# Design review: a nanobody against a Limnobacter DUF3253 domain-containing protein

Target sequence: MNSADIDLPNAILTLLAQRRAGASICPSEVARQVGGADWRSWMEPVRQAGRQLAQEGRLRVTQKDATLDPTKPWHGAIRFRLPD

Starting nanobody, numbered sequentially: QVQLVETGGGLVQAGGSLRLSCAASGSIDSINYIGWFRQAPGKEREFVATISWIVGNTYYADSVKGRFTISRDNGKNMVYLQMHSLKPEDTAIYYCAATNTFLRSRASSYDYWGQGTQVTVSS

Predicted structure:
């Protein structure tokens, strides 16, 4: 099953909707849900889906409580959150 | 564990409208999409439209964009397909289907299916 067939934006938003208000998720939580044992190969597609959602205003990407600019490069551990 | 029942099919003149309804019951909290597929005689089932059950995003096959609208009522566990500007080519059995995967447009990824409702569009 390849990444083109999986609705990663909806997977991110669905997982967030299932958490309590204000919660965040790690991209690896989404990757494990869609990829199982092969979850590492899904990390970059999930991060790209998160970036796309953030550019559309439907998600916030954060690092240590700072909201990252989705149009710029980022590195290291990030978290996904619903917009304020 | 999910049951789907379609209603609203029938005979209509070209250019006319119909509204299909799908009543969902059972373990629907785990469902990611409820949508519609159709099958004309001698053809494979084809994707028509689907809605992400929790989030509410809608997705359409190119052949129906602008003519069909999918919607949901989570309080009543209903999904609707409003069809306008119907063409003879829309004649088919329409199936409501549900999946707990994130593969929204592939019939093989939908595990739960209704019995179907006939839509016939006369010229």

All structures and outcomes here were predicted by computation, and none was tested experimentally.

## Round 1: p.Ser52Asp and p.Arg104Lys

In the starting binder, Ser52 in CDR2 only grazed target Asn10, while Arg104 in CDR3 formed a salt bridge with target Asp7. Once both edits were made, the predicted interaction was strengthened, and this design became the reference, the base for further edits.

Asp52 hydrogen-bonded to target Asn10 and Thr14, and Lys104 to the backbone of target Ala4 and Asp5. Nearby, binder Asn57 switched from target Arg58 to Asn10, and binder Tyr33 lost target Asp7. The new bonds probably outweighed the losses, though neither edit was tried alone.

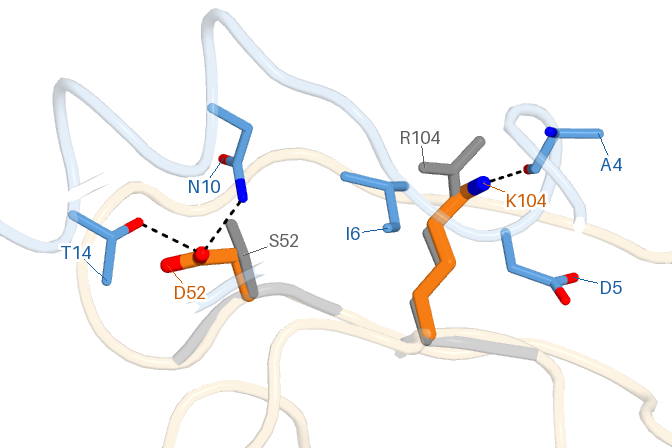
The p.Ser52Asp and p.Arg104Lys sites near target Ala4, Asp5, Asn10 and Thr14, with old side chains in gray overlaid on the new pose, new ones in orange and target residues in blue. The close-ups each come from a single predicted structure, whose polar contacts are dashed; the discussion ignores those that don't recur across predictions.

## Round 2: p.Phe102Pro and p.Leu103Val

In CDR3, Phe102 lay against target Ala11, Thr14, Leu15, Gln33 and Val34, and Leu103 against target Met1 and Ile6. On this prediction, the pair would make binding much weaker, so it was dropped.

No reliable pose emerged. Proline may have covered too little of that helical patch or distorted the loop, but valine could have contributed.

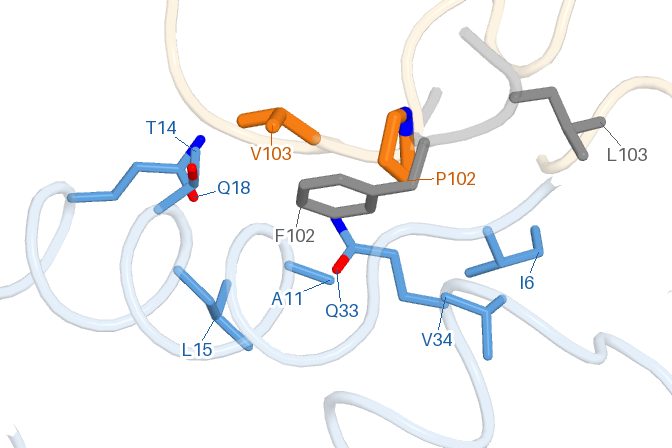
The p.Phe102Pro and p.Leu103Val sites with target Ile6, Ala11, Leu15 and Val34.

## Round 3: p.Tyr33Phe

Tyr33 in CDR1 hydrogen-bonded to target Asn10. The edit seemed to diminish predicted affinity sharply, and tyrosine stayed.

The binder could not be placed with confidence. Since phenylalanine lacks only the hydroxyl, that group's bond was probably important.

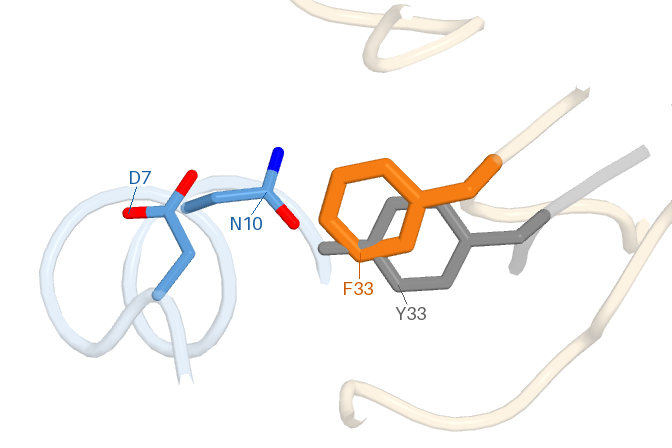
The p.Tyr33Phe site beside target Asp7 and Asn10.

## Round 4: p.Asp52Glu

Binder Asp52 bonded to both target Asn10 and Thr14. The p.Asp52Glu form was predicted to grip the target far less tightly and was set aside.

Its pose was uncertain. Glutamate keeps the charge but adds a methylene, suggesting that reach mattered here.

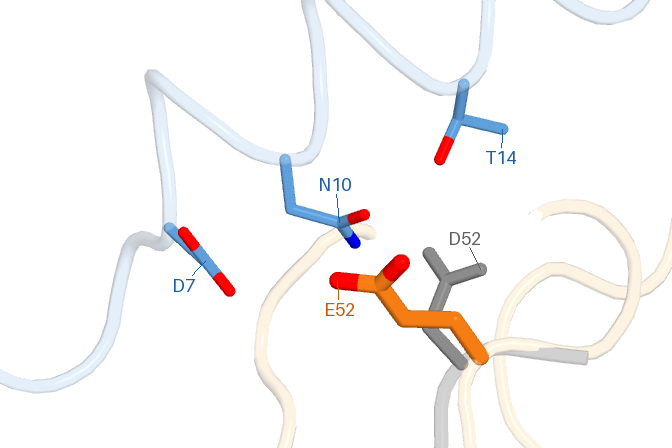
The p.Asp52Glu site with target Asp7, Asn10 and Thr14.

## Round 5: p.Val55Ile

Val55 in CDR2 rested on target Leu13 and Thr14. The computed binding call for p.Val55Ile was a gain, and the edit joined the reference.

Ile55 touched target Asn10 and Leu13. Its extra carbon may have fitted the helix surface better while preserving a branched, nonpolar shape.

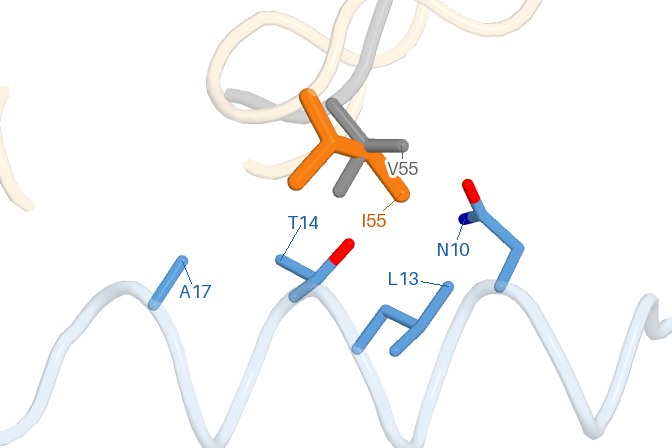
The p.Val55Ile site with target Asn10, Leu13, Thr14 and Ala17.

## Round 6: p.Leu103Arg and p.Ser105Ala

In CDR3, Leu103 contacted target Met1 and Ile6, and Ser105 hydrogen-bonded to target Asp5. Modelled binding by this variant surpassed that of the reference, and both edits were kept.

Arg103 still lay against target Ile6, while Ala105 bonded to target Asp5 through its backbone and binder Lys104 added a similar bond. Better backbone pairing, or added positive charge near an acidic stretch, could explain the shared gain.

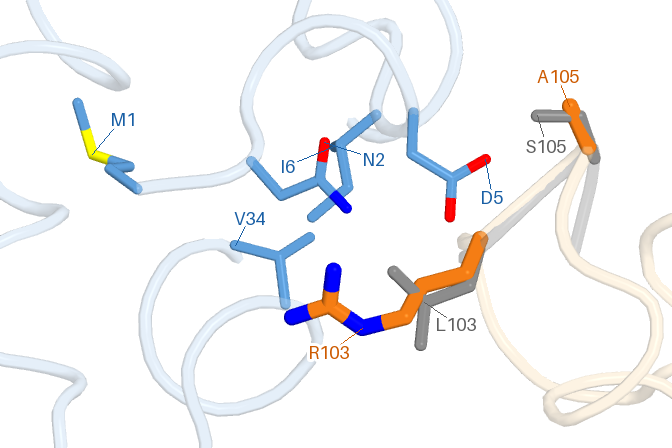
The p.Leu103Arg and p.Ser105Ala sites near target Met1, Asp5 and Ile6.

## Round 7: p.Tyr59Leu and p.Arg106Asn

Tyr59 in CDR2 hydrogen-bonded to target Asp7, and Arg106 in CDR3 formed a salt bridge with target Asp5. Once these edits were made, the predicted interaction was severely undermined, and neither was retained.

There was no dependable pose to inspect. Leucine lacks the hydroxyl and asparagine the charge, so both target aspartates may have lost partners.

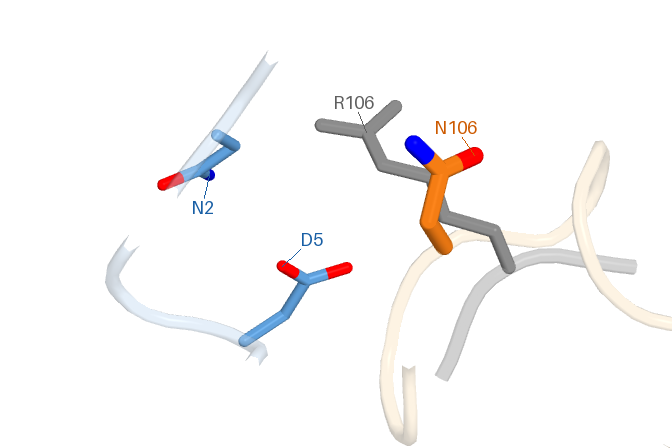
The p.Arg106Asn site beside target Asn2 and Asp5.

## Round 8: p.Arg103Gly

Binder Arg103 leaned on target Ile6. On this prediction, p.Arg103Gly would make binding far weaker, so arginine remained.

The complex was poorly defined. Glycine would remove the side chain covering Ile6 and might also loosen CDR3.

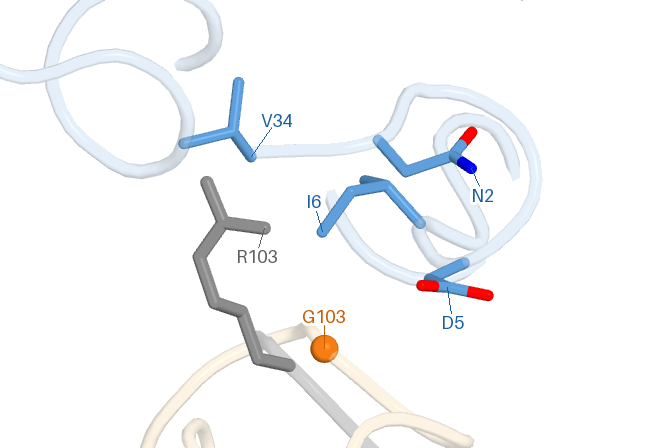
The p.Arg103Gly site with target Asp5, Ile6 and Val34.

## Round 9: p.Tyr33Gln and p.Phe102Leu

Binder Tyr33 bonded to target Asn10, and binder Phe102 covered the patch around target Leu15 and Val34. Together the edits seemed to diminish computed affinity greatly, and the reference stood.

Gln33 scarcely reached Asn10, whereas Leu102 touched the same residues as phenylalanine, and neighbouring CDR2 contacts shifted. The lost bond was a plausible cause, as in round 3, though leucine may also have filled the patch less well.

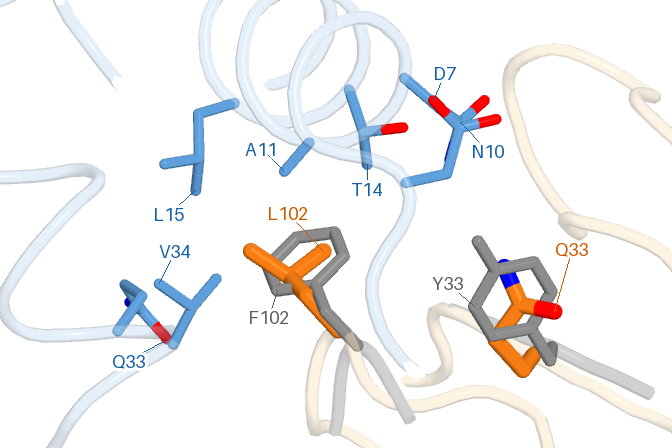
The p.Tyr33Gln and p.Phe102Leu sites with target Asn10, Thr14, Leu15 and Val34.

## Round 10: p.Asp29Ser

Asp29 in CDR1 had no persistent contact with the target. The p.Asp29Ser form was expected to grip about as tightly as the reference and was not adopted.

Ser29 found no lasting partner either, which probably explained the indifference.

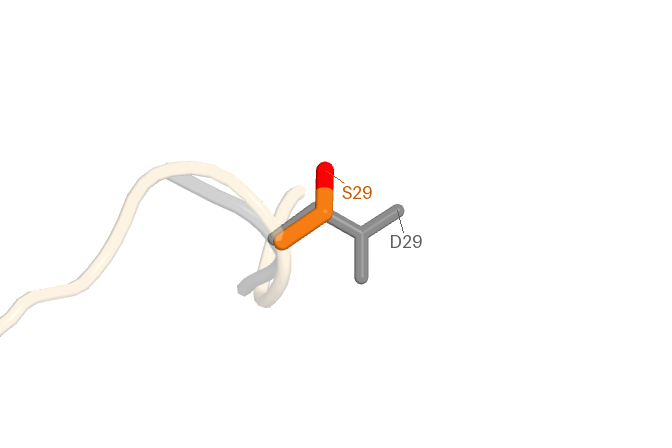
The p.Asp29Ser site, with no target residue near enough to draw.

## Round 11: p.Asp52Tyr

Binder Asp52 still bridged target Asn10 and Thr14. The predicted binding call for p.Asp52Tyr was a heavy loss, and aspartate stayed.

No trustworthy placement was found. A bulky ring probably could not reproduce the short carboxylate's bonds.

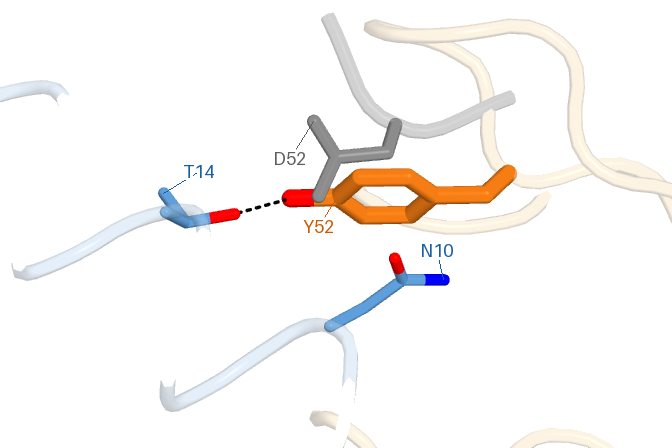
The p.Asp52Tyr site facing target Asn10 and Thr14.

## Round 12: p.Asp52Glu and p.Ala105Leu

Binder Asp52 engaged target Asn10 and Thr14, while the backbone of binder Ala105 bonded to target Asp5. Modelled binding by the variant trailed far behind that of the reference, and both edits were discarded.

The pose was unresolved. Glutamate alone had been damaging in round 4, so little could be inferred about leucine.

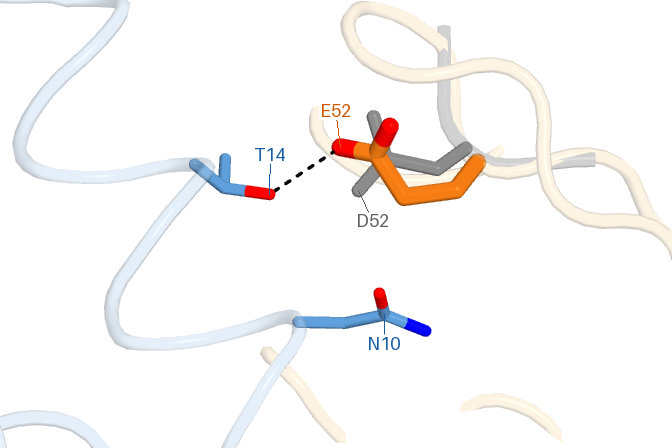
The p.Asp52Glu site next to target Asn10 and Thr14.

## Round 13: p.Phe102Ile and p.Arg103Phe

Binder Phe102 occupied the target's helical patch, with binder Arg103 against target Ile6. Once both were replaced, the computed interaction was badly undermined, leaving the reference unchanged.

No convincing complex formed in the model. Both replacements were hydrophobic, suggesting that nonpolar character alone was insufficient for this pair.

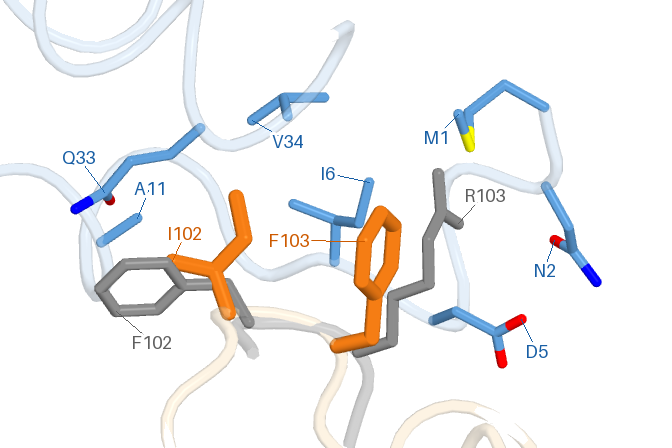
The p.Phe102Ile and p.Arg103Phe sites with target Ile6, Ala11, Gln33 and Val34.

## Round 14: p.Tyr33Lys

Binder Tyr33 held its hydrogen bond to target Asn10. On this prediction, p.Tyr33Lys would make binding much weaker, and it was not kept.

Lys33 formed a salt bridge with target Asp7, but binder Asp52 now sat near that same negative charge, and binder Asp52 and Ile54 both lost target Thr14. Repulsion and disrupted helix contacts probably cost more than the bridge returned.

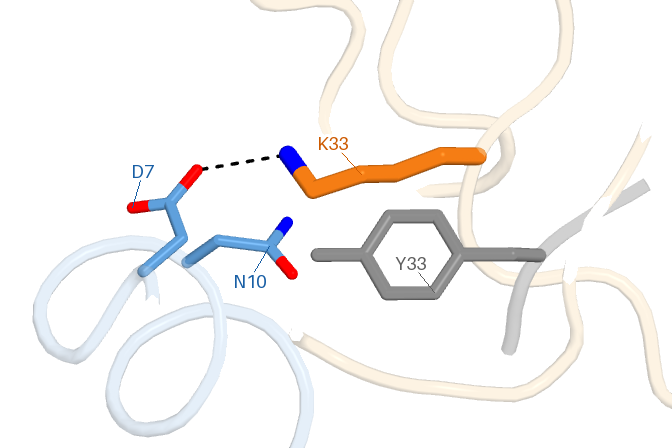
The p.Tyr33Lys site near target Asp7 and Asn10.

## Round 15: p.Asn57Thr

Asn57 in CDR2 hydrogen-bonded to target Asn10. The edit seemed to enhance predicted affinity and entered the reference.

Thr57 kept the bond and also nestled against Asn10. Binder Tyr59 gained a bond to that residue and binder Ile55 reached target Thr14, although binder Asp52 sat less closely against Asn10. The compact, branched threonine may have helped CDR2 settle on the helix.

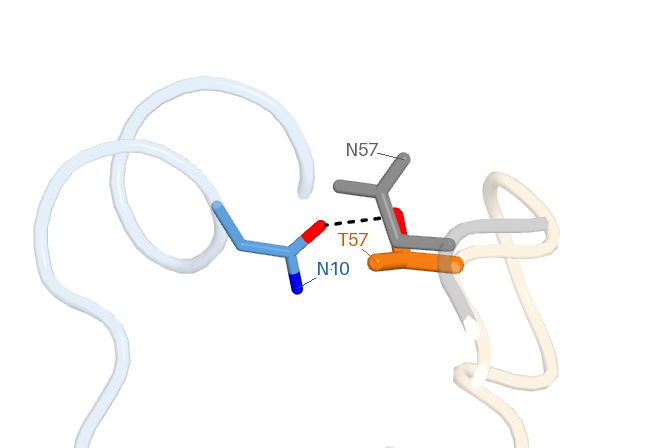
The p.Asn57Thr site beside target Asn10.

## Round 16: p.Asn32Ile

Asn32 in CDR1 only brushed target Thr14 and Gln18. The p.Asn32Ile form was predicted to grip the target more tightly and became the reference.

Ile32 touched the same residues just as lightly, so the contacts did not explain the gain.

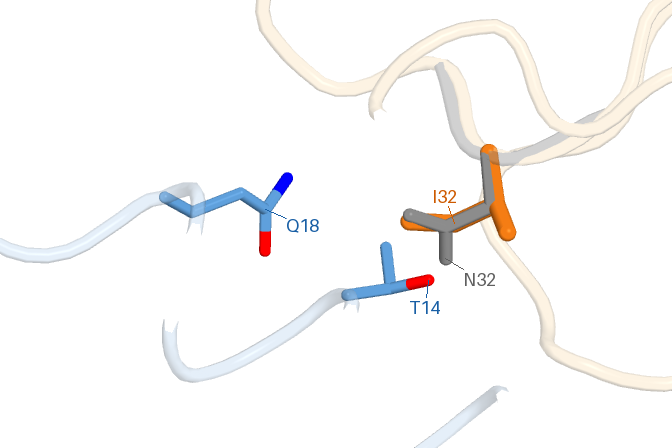
The p.Asn32Ile site with target Thr14 and Gln18.

## The resulting design

The best design carried p.Asn32Ile, p.Ser52Asp, p.Val55Ile, p.Asn57Thr, p.Leu103Arg, p.Arg104Lys and p.Ser105Ala. Its predicted binding was far better than that of the starting nanobody, with a confidently modelled interface.

Final sequence: QVQLVETGGGLVQAGGSLRLSCAASGSIDSIIYIGWFRQAPGKEREFVATIDWIIGTTYYADSVKGRFTISRDNGKNMVYLQMHSLKPEDTAIYYCAATNTFRKARASSYDYWGQGTQVTVSS

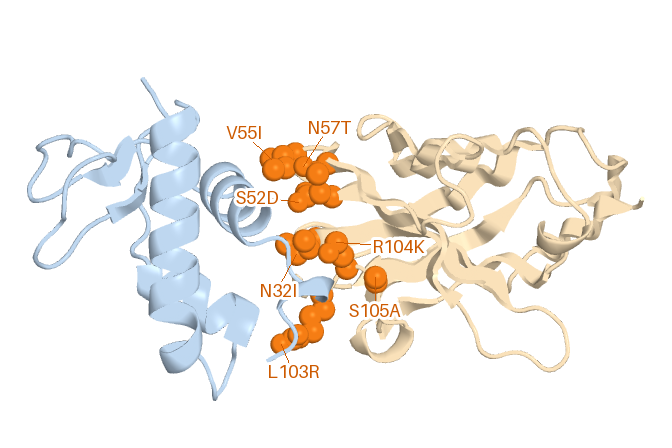
The whole final complex, with the target in pale blue, the binder in pale orange and side chains changed from the start as orange spheres.

## What the predictions favored

Along the target helix, the predictions favored closely fitted hydrogen-bond partners for Asn10: a short carboxylate at binder position 52, which also reached target Thr14, threonine at 57 and tyrosine at 59. Binder Ile54 and Ile55 added nonpolar cover around target Leu13, Thr14 and Gln18, while binder Phe102 spanned the patch around target Leu15 and Val34. Phenylalanine looked preferable there, although it was only replaced in paired edits.

Near the target's N-terminus, they favored a substantial side chain at binder position 103 against target Ile6, backbone bonds from binder Lys104 and Ala105 to target Asp5, and binder Arg106 beside that acid. Isoleucine was preferred at binder position 32 for unclear reasons.

The predictions argued against enlarging binder Asp52, putting glycine at 103, or giving up Tyr59 and Arg106 together. Binder Tyr33 also appeared worth keeping: it was not among the final design's steady contacts, yet every variant that replaced it fared far worse, even one that gained a salt bridge.